Designing a nanobody against an anti-sigma factor antagonist

A serine at the start of a helix marks this site on an anti-sigma factor antagonist from Tissierellia. Around it lie hydrophobic side chains and a few charged ones.

Target: MFNIDFQENGELVVSLSGDLDINTVKQFQDEVLKNYSQVDKDFVFDLKDLDYIDSTGLGAIITVYKEVNDKGYKLRVINAKKNVRKLFFITELDSLFEIGE

Starting nanobody: QVQLVETGGGLVQPGGSLKLSCAASGSDFSNLIVGWYRQAPGKQRELVATMTPGGRIYSEDSVKGRFTISRDNAKNTVYLQMNSLKPEDTAVYYCNALSVYVLGPTYWGQGTQVTVSS

Modelled complex:
Amino acid sequence: MFNIDFQENGELVVSLSGDLDINTVKQFQDEVLKNYSQVDKDFVFDLKDLDYIDSTGLGAIITVYKEVNDKGYKLRVINAKKNVRKLFFITELDSLFEIGE
Amino acid sequence: QVQLVETGGGLVQPGGSLKLSCAASGSDFSNLIVGWYRQAPGKQRELVATMTPGGRIYSEDSVKGRFTISRDNAKNTVYLQMNSLKPEDTAVYYCNALSVYVLGPTYWGQGTQVTVSS
Repeated sequence: MFNIDFQENGELVVSLSGDLDINTVKQFQDEVLKNYSQVDKDFVFDLKDLDYIDSTGLGAIITVYKEVNDKGYKLRVINAKKNVRKLFFITELDSLFEIGE
Repeated sequence: QVQLVETGGGLVQPGGSLKLSCAASGSDFSNLIVGWYRQAPGKQRELVATMTPGGRIYSEDSVKGRFTISRDNAKNTVYLQMNSLKPEDTAVYYCNALSVYVLGPTYWGQGTQVTVSS
């Protein structure tokens, strides 16, 4: 199960819930592409309700980071659960974008 | 395009050892985060171990001290040395590659079955 929600408030806040993995990444990509092409602001992934992510999911987040960064904006991740947050550090993604609270 | 092919799986008794290999082709292997995931029947695929291009290694607590990831950049190969195997290690093991330095897709092998039973 995977759900994604978008809210704009000075930033584009993208809330992810469920599992972001090889089985759900297509849905993520389609939803982000549909919504991102209209955005000229900073990007925030809110992972409070994200239970699981694998390497495919991480790759998809990196792809979004690249697009956001190429437009001159920042991407950050907030509220990741301990198991998910750990993956950002062990892959050294915290060198690319902010992993916050 | 990267293709990953795992070998080395099989049937082994508890306490035994196996060494998995993953041959990579078609990419700049040395710039990839490489890793191993496993999936037991009816469960999600779970991380086992990873290694960054800089050599940072991570292993899940359930396999720490028993499993060792390594890589040989000259041979474009990732290894997983699995010692002191337990029945709960039974799973399909998948090789994985991810780029953090160049925008690119993630890659998965087809998997190799490891079965630990008496």

The structures are predictions, and the outcomes are computed from them, not measured. Numbering is sequential along each chain, not by an antibody scheme. All substitutions are in the nanobody, and each design is compared with the reference, the best so far.

1. Problem: L98 in CDR3 rests against target I62. Does L98V retain less predicted affinity than the reference? Solution: Yes, far less. No reliable pose emerges. Valine is also hydrophobic, but may be too short to reach I62.

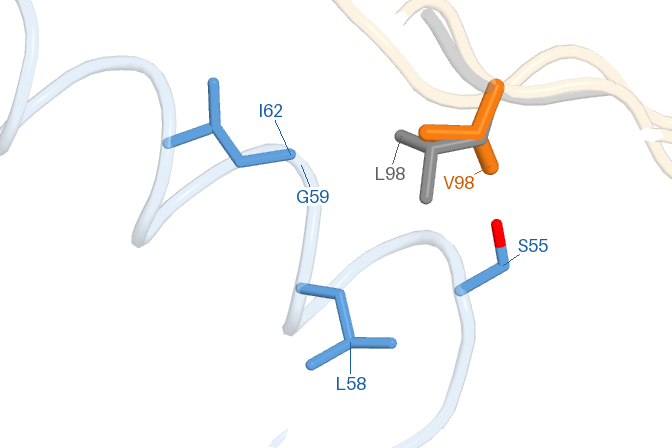
L98V overlaid on the reference pose near target L58 and I62, with the old side chain gray, the new one orange and target residues blue. The close-ups each come from a single predicted structure, whose polar contacts are dashed; some don't hold up in repeat predictions, and the text doesn't count them.

2. Problem: R56 in CDR2 hydrogen-bonds to the backbone of target F89 and lies against target E92, forming a salt bridge. R56H would impair predicted recognition. True? Solution: True, and severely. The complex becomes uncertain. Histidine, shorter and mostly neutral, probably cannot serve both partners.

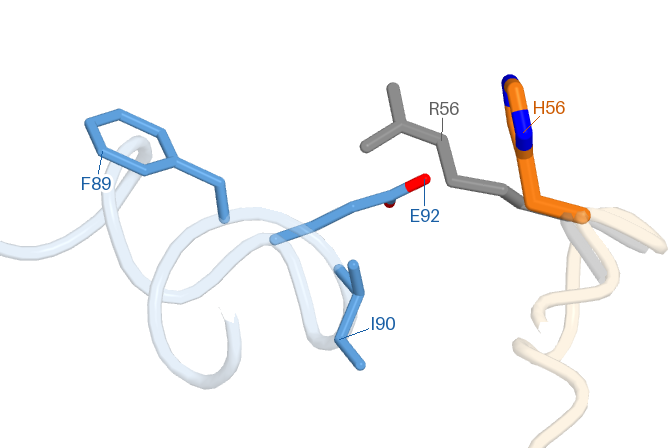
R56H beside target F89, I90 and E92.

3. Problem: R56 holds target F89 and E92, N96 hydrogen-bonds to target S55, S99 grazes target I62, and Y101 has no lasting contact. After R56L, N96V, S99R and Y101N, does predicted binding go down? Solution: Yes, sharply. The nanobody has no dependable placement. Losing two polar anchors is a plausible cause, though no substitution is isolated.

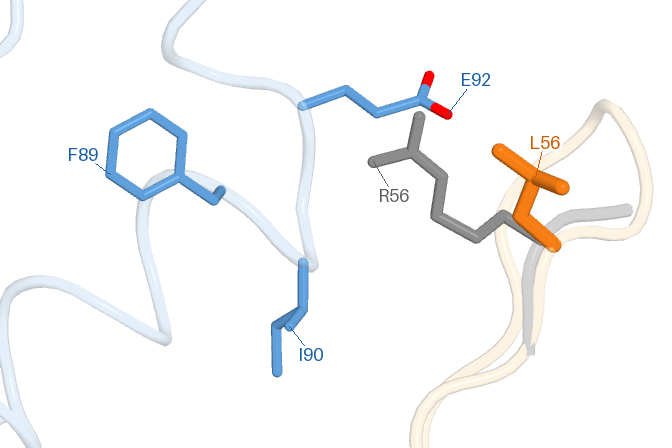
R56L overlaid on the reference pose near target F89 and E92.

4. Problem: Y58 lies against target K86 and I90, hydrogen-bonding to the lysine, while N96 bonds to target S55. T50 brushes target I90, and V100 brushes target I62, L93 and L96. Does combining T50V, Y58L, N96V and V100T lower predicted affinity? Solution: Yes, greatly. The binding mode is unresolved. An aromatic ring and two hydrogen-bonding groups at the interface disappear together, and any might matter.

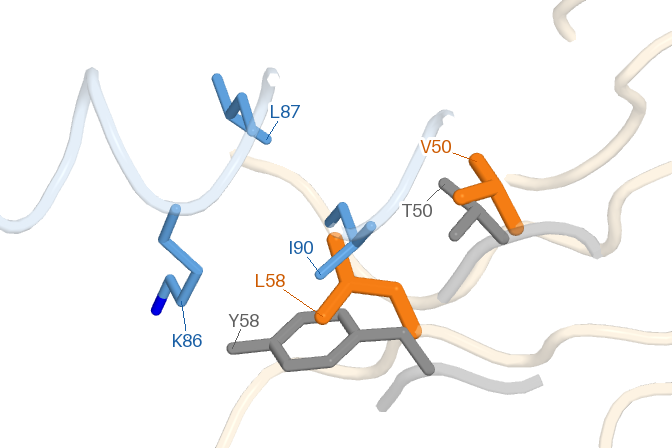
Y58L and T50V overlaid on the reference pose near target K86, L87 and I90.

5. Problem: L103 meets target T63 and K66, and T106 sits against target S55 and T56, hydrogen-bonding to the latter. A97 skims target S55, and V100 skims the hydrophobic patch. A97V, V100T, L103T and T106R together would impair predicted recognition. True? Solution: True, it is impaired. No trustworthy pose results. Arginine may crowd the start of the target helix, but the other substitutions could contribute.

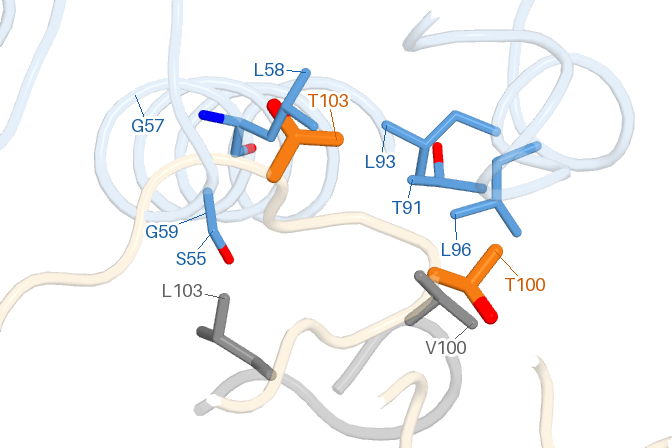
V100T and L103T overlaid on the reference pose, with target L58, L93 and L96 among the residues drawn.

6. Problem: Y58 touches target K86 and I90, with a hydrogen bond to K86. After Y58W, does predicted binding go down? Solution: No, it goes up, and this design becomes the reference. Tryptophan contacts both residues, and nanobody T50 now settles against I90. The hydrogen bond is lost, as is the salt bridge from nanobody E60 to K86, so broader nonpolar packing seems to outweigh them.

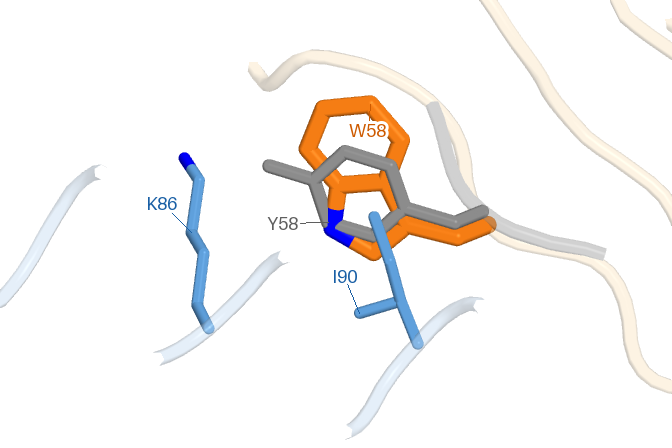
Y58W beside target K86 and I90.

7. Problem: I33 in CDR1 leans on target T91. Does I33S retain less predicted affinity than the reference? Solution: Yes, much less. The docking is uncertain. Small, polar serine probably leaves a gap where isoleucine covers the threonine.

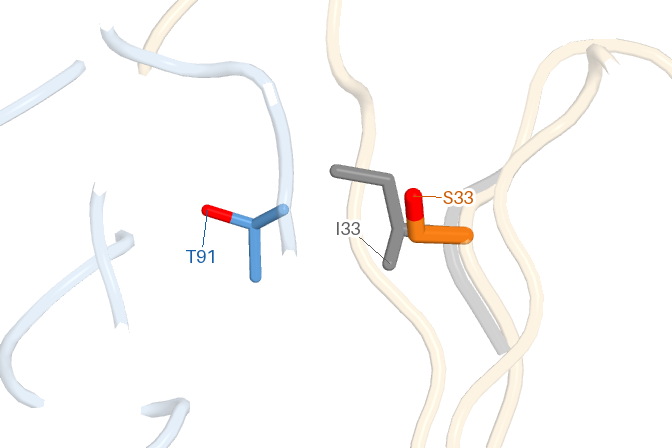
I33S overlaid on the reference pose near target T91.

8. Problem: G54 in CDR2 makes no consistent target contact. G54S would impair predicted recognition. True? Solution: Not true; it improves, and G54S is carried forward. Serine hydrogen-bonds to target E92. That bond may help, as may a less flexible loop.

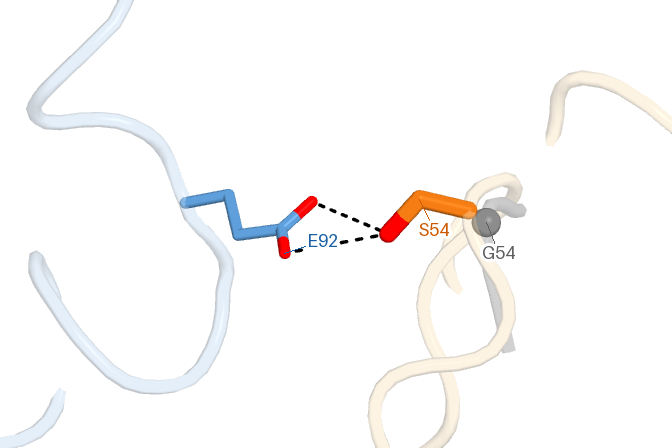
G54S beside target E92.

9. Problem: R56 engages target F89 and E92, and N96 bonds to target S55. In this reference, V100 touches target L96, and the backbones of V100 and Y101 hydrogen-bond to target K66. After R56V, N96S, V100I and Y101D, does predicted binding go down? Solution: Yes, steeply. No convincing complex forms in the model. Shortening the side chains at 56 and 96 may be responsible, but the effects cannot be separated.

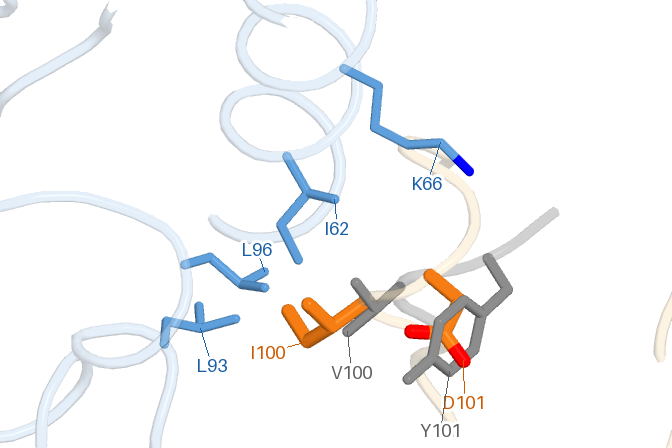
V100I and Y101D overlaid on the reference pose near target I62, K66, L93 and L96.

10. Problem: Y101 bonds through its backbone to target K66, while D28, N31 and, by now, L103 lack steady contacts. Does combining D28I, N31T, Y101S and L103G lower predicted affinity? Solution: No, it rises, and all four enter the reference. The G103 backbone hydrogen-bonds to target T63, whereas I28, T31 and S101 have no regular partner. Glycine may let CDR3 approach the helix, though no single substitution can take the credit.

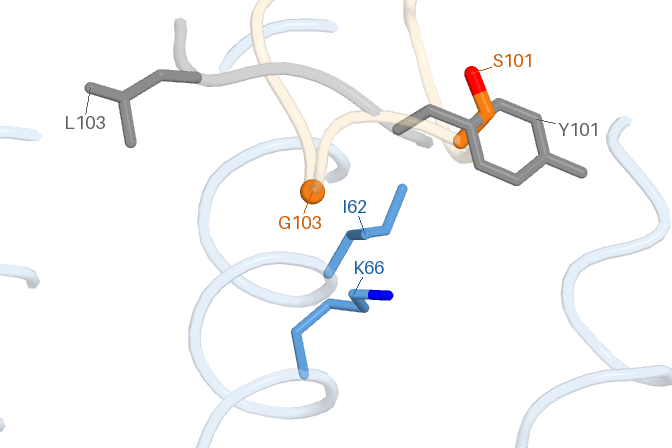
L103G and Y101S near target I62 and K66, with the old nanobody overlaid on the new pose.

11. Problem: R56 holds target F89 and E92, W58 covers target I90, and T106 meets target S55 and T56. G104 lightly touches target G59, I62 and T63. R56K, W58L, G104A and T106M together would impair predicted recognition. True? Solution: True, and badly. The pose is unreliable. Lysine keeps the charge but lacks arginine's broad hydrogen-bonding group. Losing the ring at 58 or adding bulk in CDR3 could matter as much.

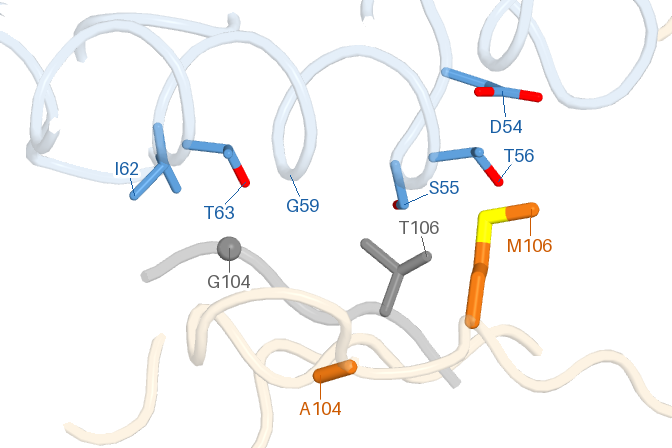
T106M and G104A beside target S55, T56, G59, I62 and T63.

12. Problem: T50 in CDR2 nestles against target I90. After T50R, does predicted binding go down? Solution: Yes, a long way. The nanobody cannot be placed with confidence. A long, charged side chain probably fits poorly in this nonpolar spot.

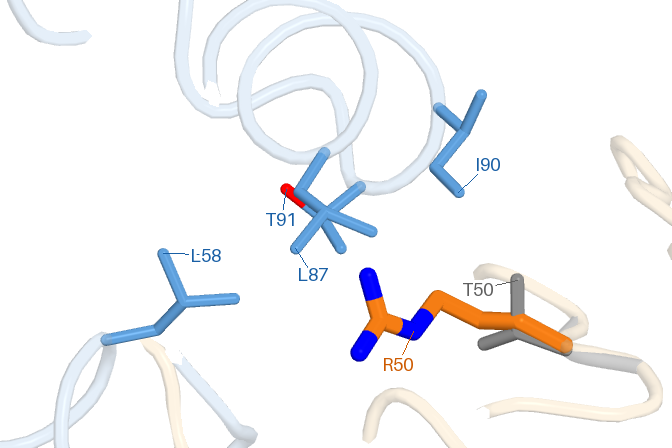
T50R overlaid on the reference pose near target L87, I90 and T91.

13. Problem: T52 touches target T91 and E92 and hydrogen-bonds to the glutamate. Does T52V retain less predicted affinity than the reference? Solution: No, about the same, and threonine stays. Valine keeps both packing contacts, although the hydrogen bonds to E92 from this position and from nanobody S54 vanish. Shape appears to matter more here than those bonds.

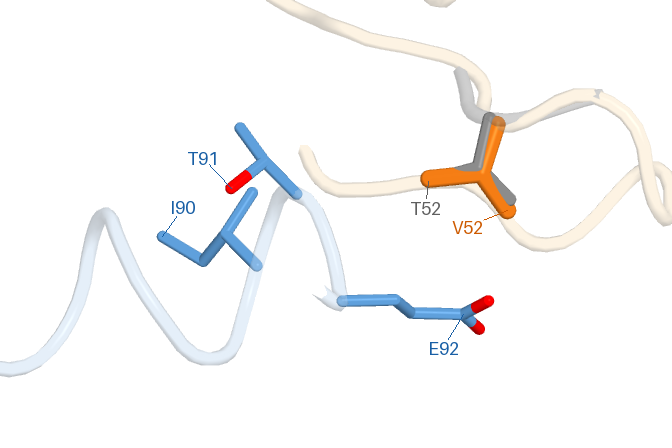
T52V beside target I90, T91 and E92.

14. Problem: W58 lies over target I90. W58F would impair predicted recognition. True? Solution: True, it is impaired. Phenylalanine still touches I90, so the contacts alone do not explain the drop. Its smaller ring may bury less surface.

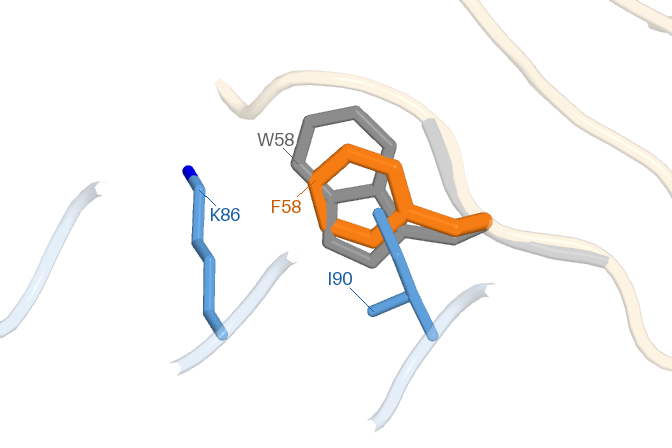
W58F beside target K86 and I90.

15. Problem: I33 rests on target T91. After I33K, does predicted binding go down? Solution: Yes, markedly. No well-defined pose remains. Lysine, like serine, probably fails to supply a compact hydrophobic surface, and it may bury a charge.

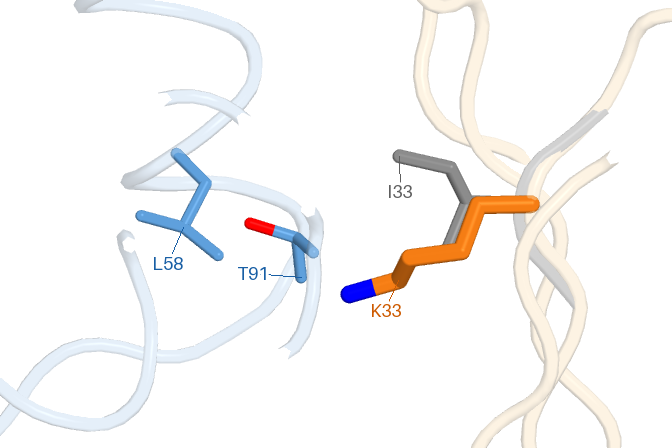
I33K overlaid on the reference pose near target L58 and T91.

16. Problem: L98 now contacts both target L58 and I62. Does L98Y retain less predicted affinity than the reference? Solution: Yes, far less. The arrangement of the complex is doubtful. With valine apparently too short and tyrosine probably too bulky, this space seems to suit leucine's size.

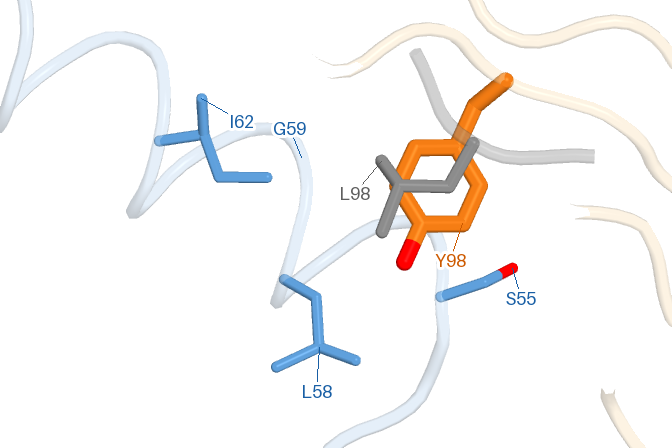
L98Y overlaid on the reference pose near target S55, L58, G59 and I62.

The best overall is design 10, carrying D28I, N31T, G54S, Y58W, Y101S and L103G. Its modelled interface is confident, and its predicted binding is far better than that of the starting nanobody.

Final nanobody: QVQLVETGGGLVQPGGSLKLSCAASGSIFSTLIVGWYRQAPGKQRELVATMTPSGRIWSEDSVKGRFTISRDNAKNTVYLQMNSLKPEDTAVYYCNALSVSVGGPTYWGQGTQVTVSS

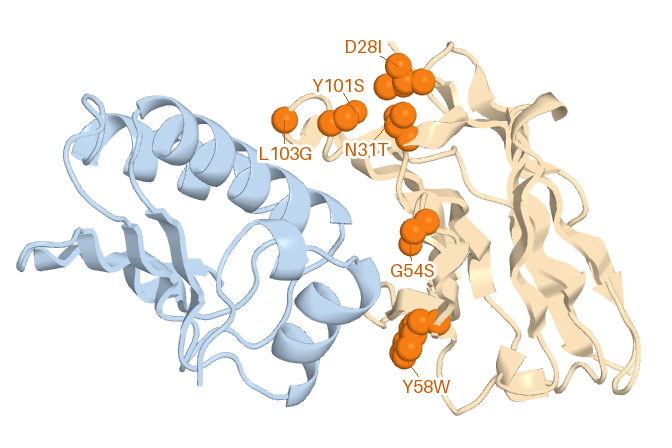
The final complex, with the target pale blue, the nanobody pale orange and the side chains that differ from the start as orange spheres.

What does this target want from a binder? The predictions favor closely fitted nonpolar side chains: leucine at 98 against target L58 and I62, isoleucine at 33 against target T91, and tryptophan at 58 with a small neighbor at 50 against target I90. Around target F89 and E92, they favor arginine at 56 and serine at 54, with either threonine or valine at 52.

Target S55 and T56 are held by nanobody N96, T106 and framework residues Y37 and W108, while nanobody Q44 and R45 both reach target Y52 and Q44 also bonds to target D19. These nanobody residues are never varied alone, so their importance is inferred from contacts. The same caution applies to glycine at 103 beside target T63.

The predictions argue against replacing nanobody R56, shrinking the ring at 58, making 98 smaller or bulkier, putting a long charged side chain at 33 or 50, and giving 33 a small polar one.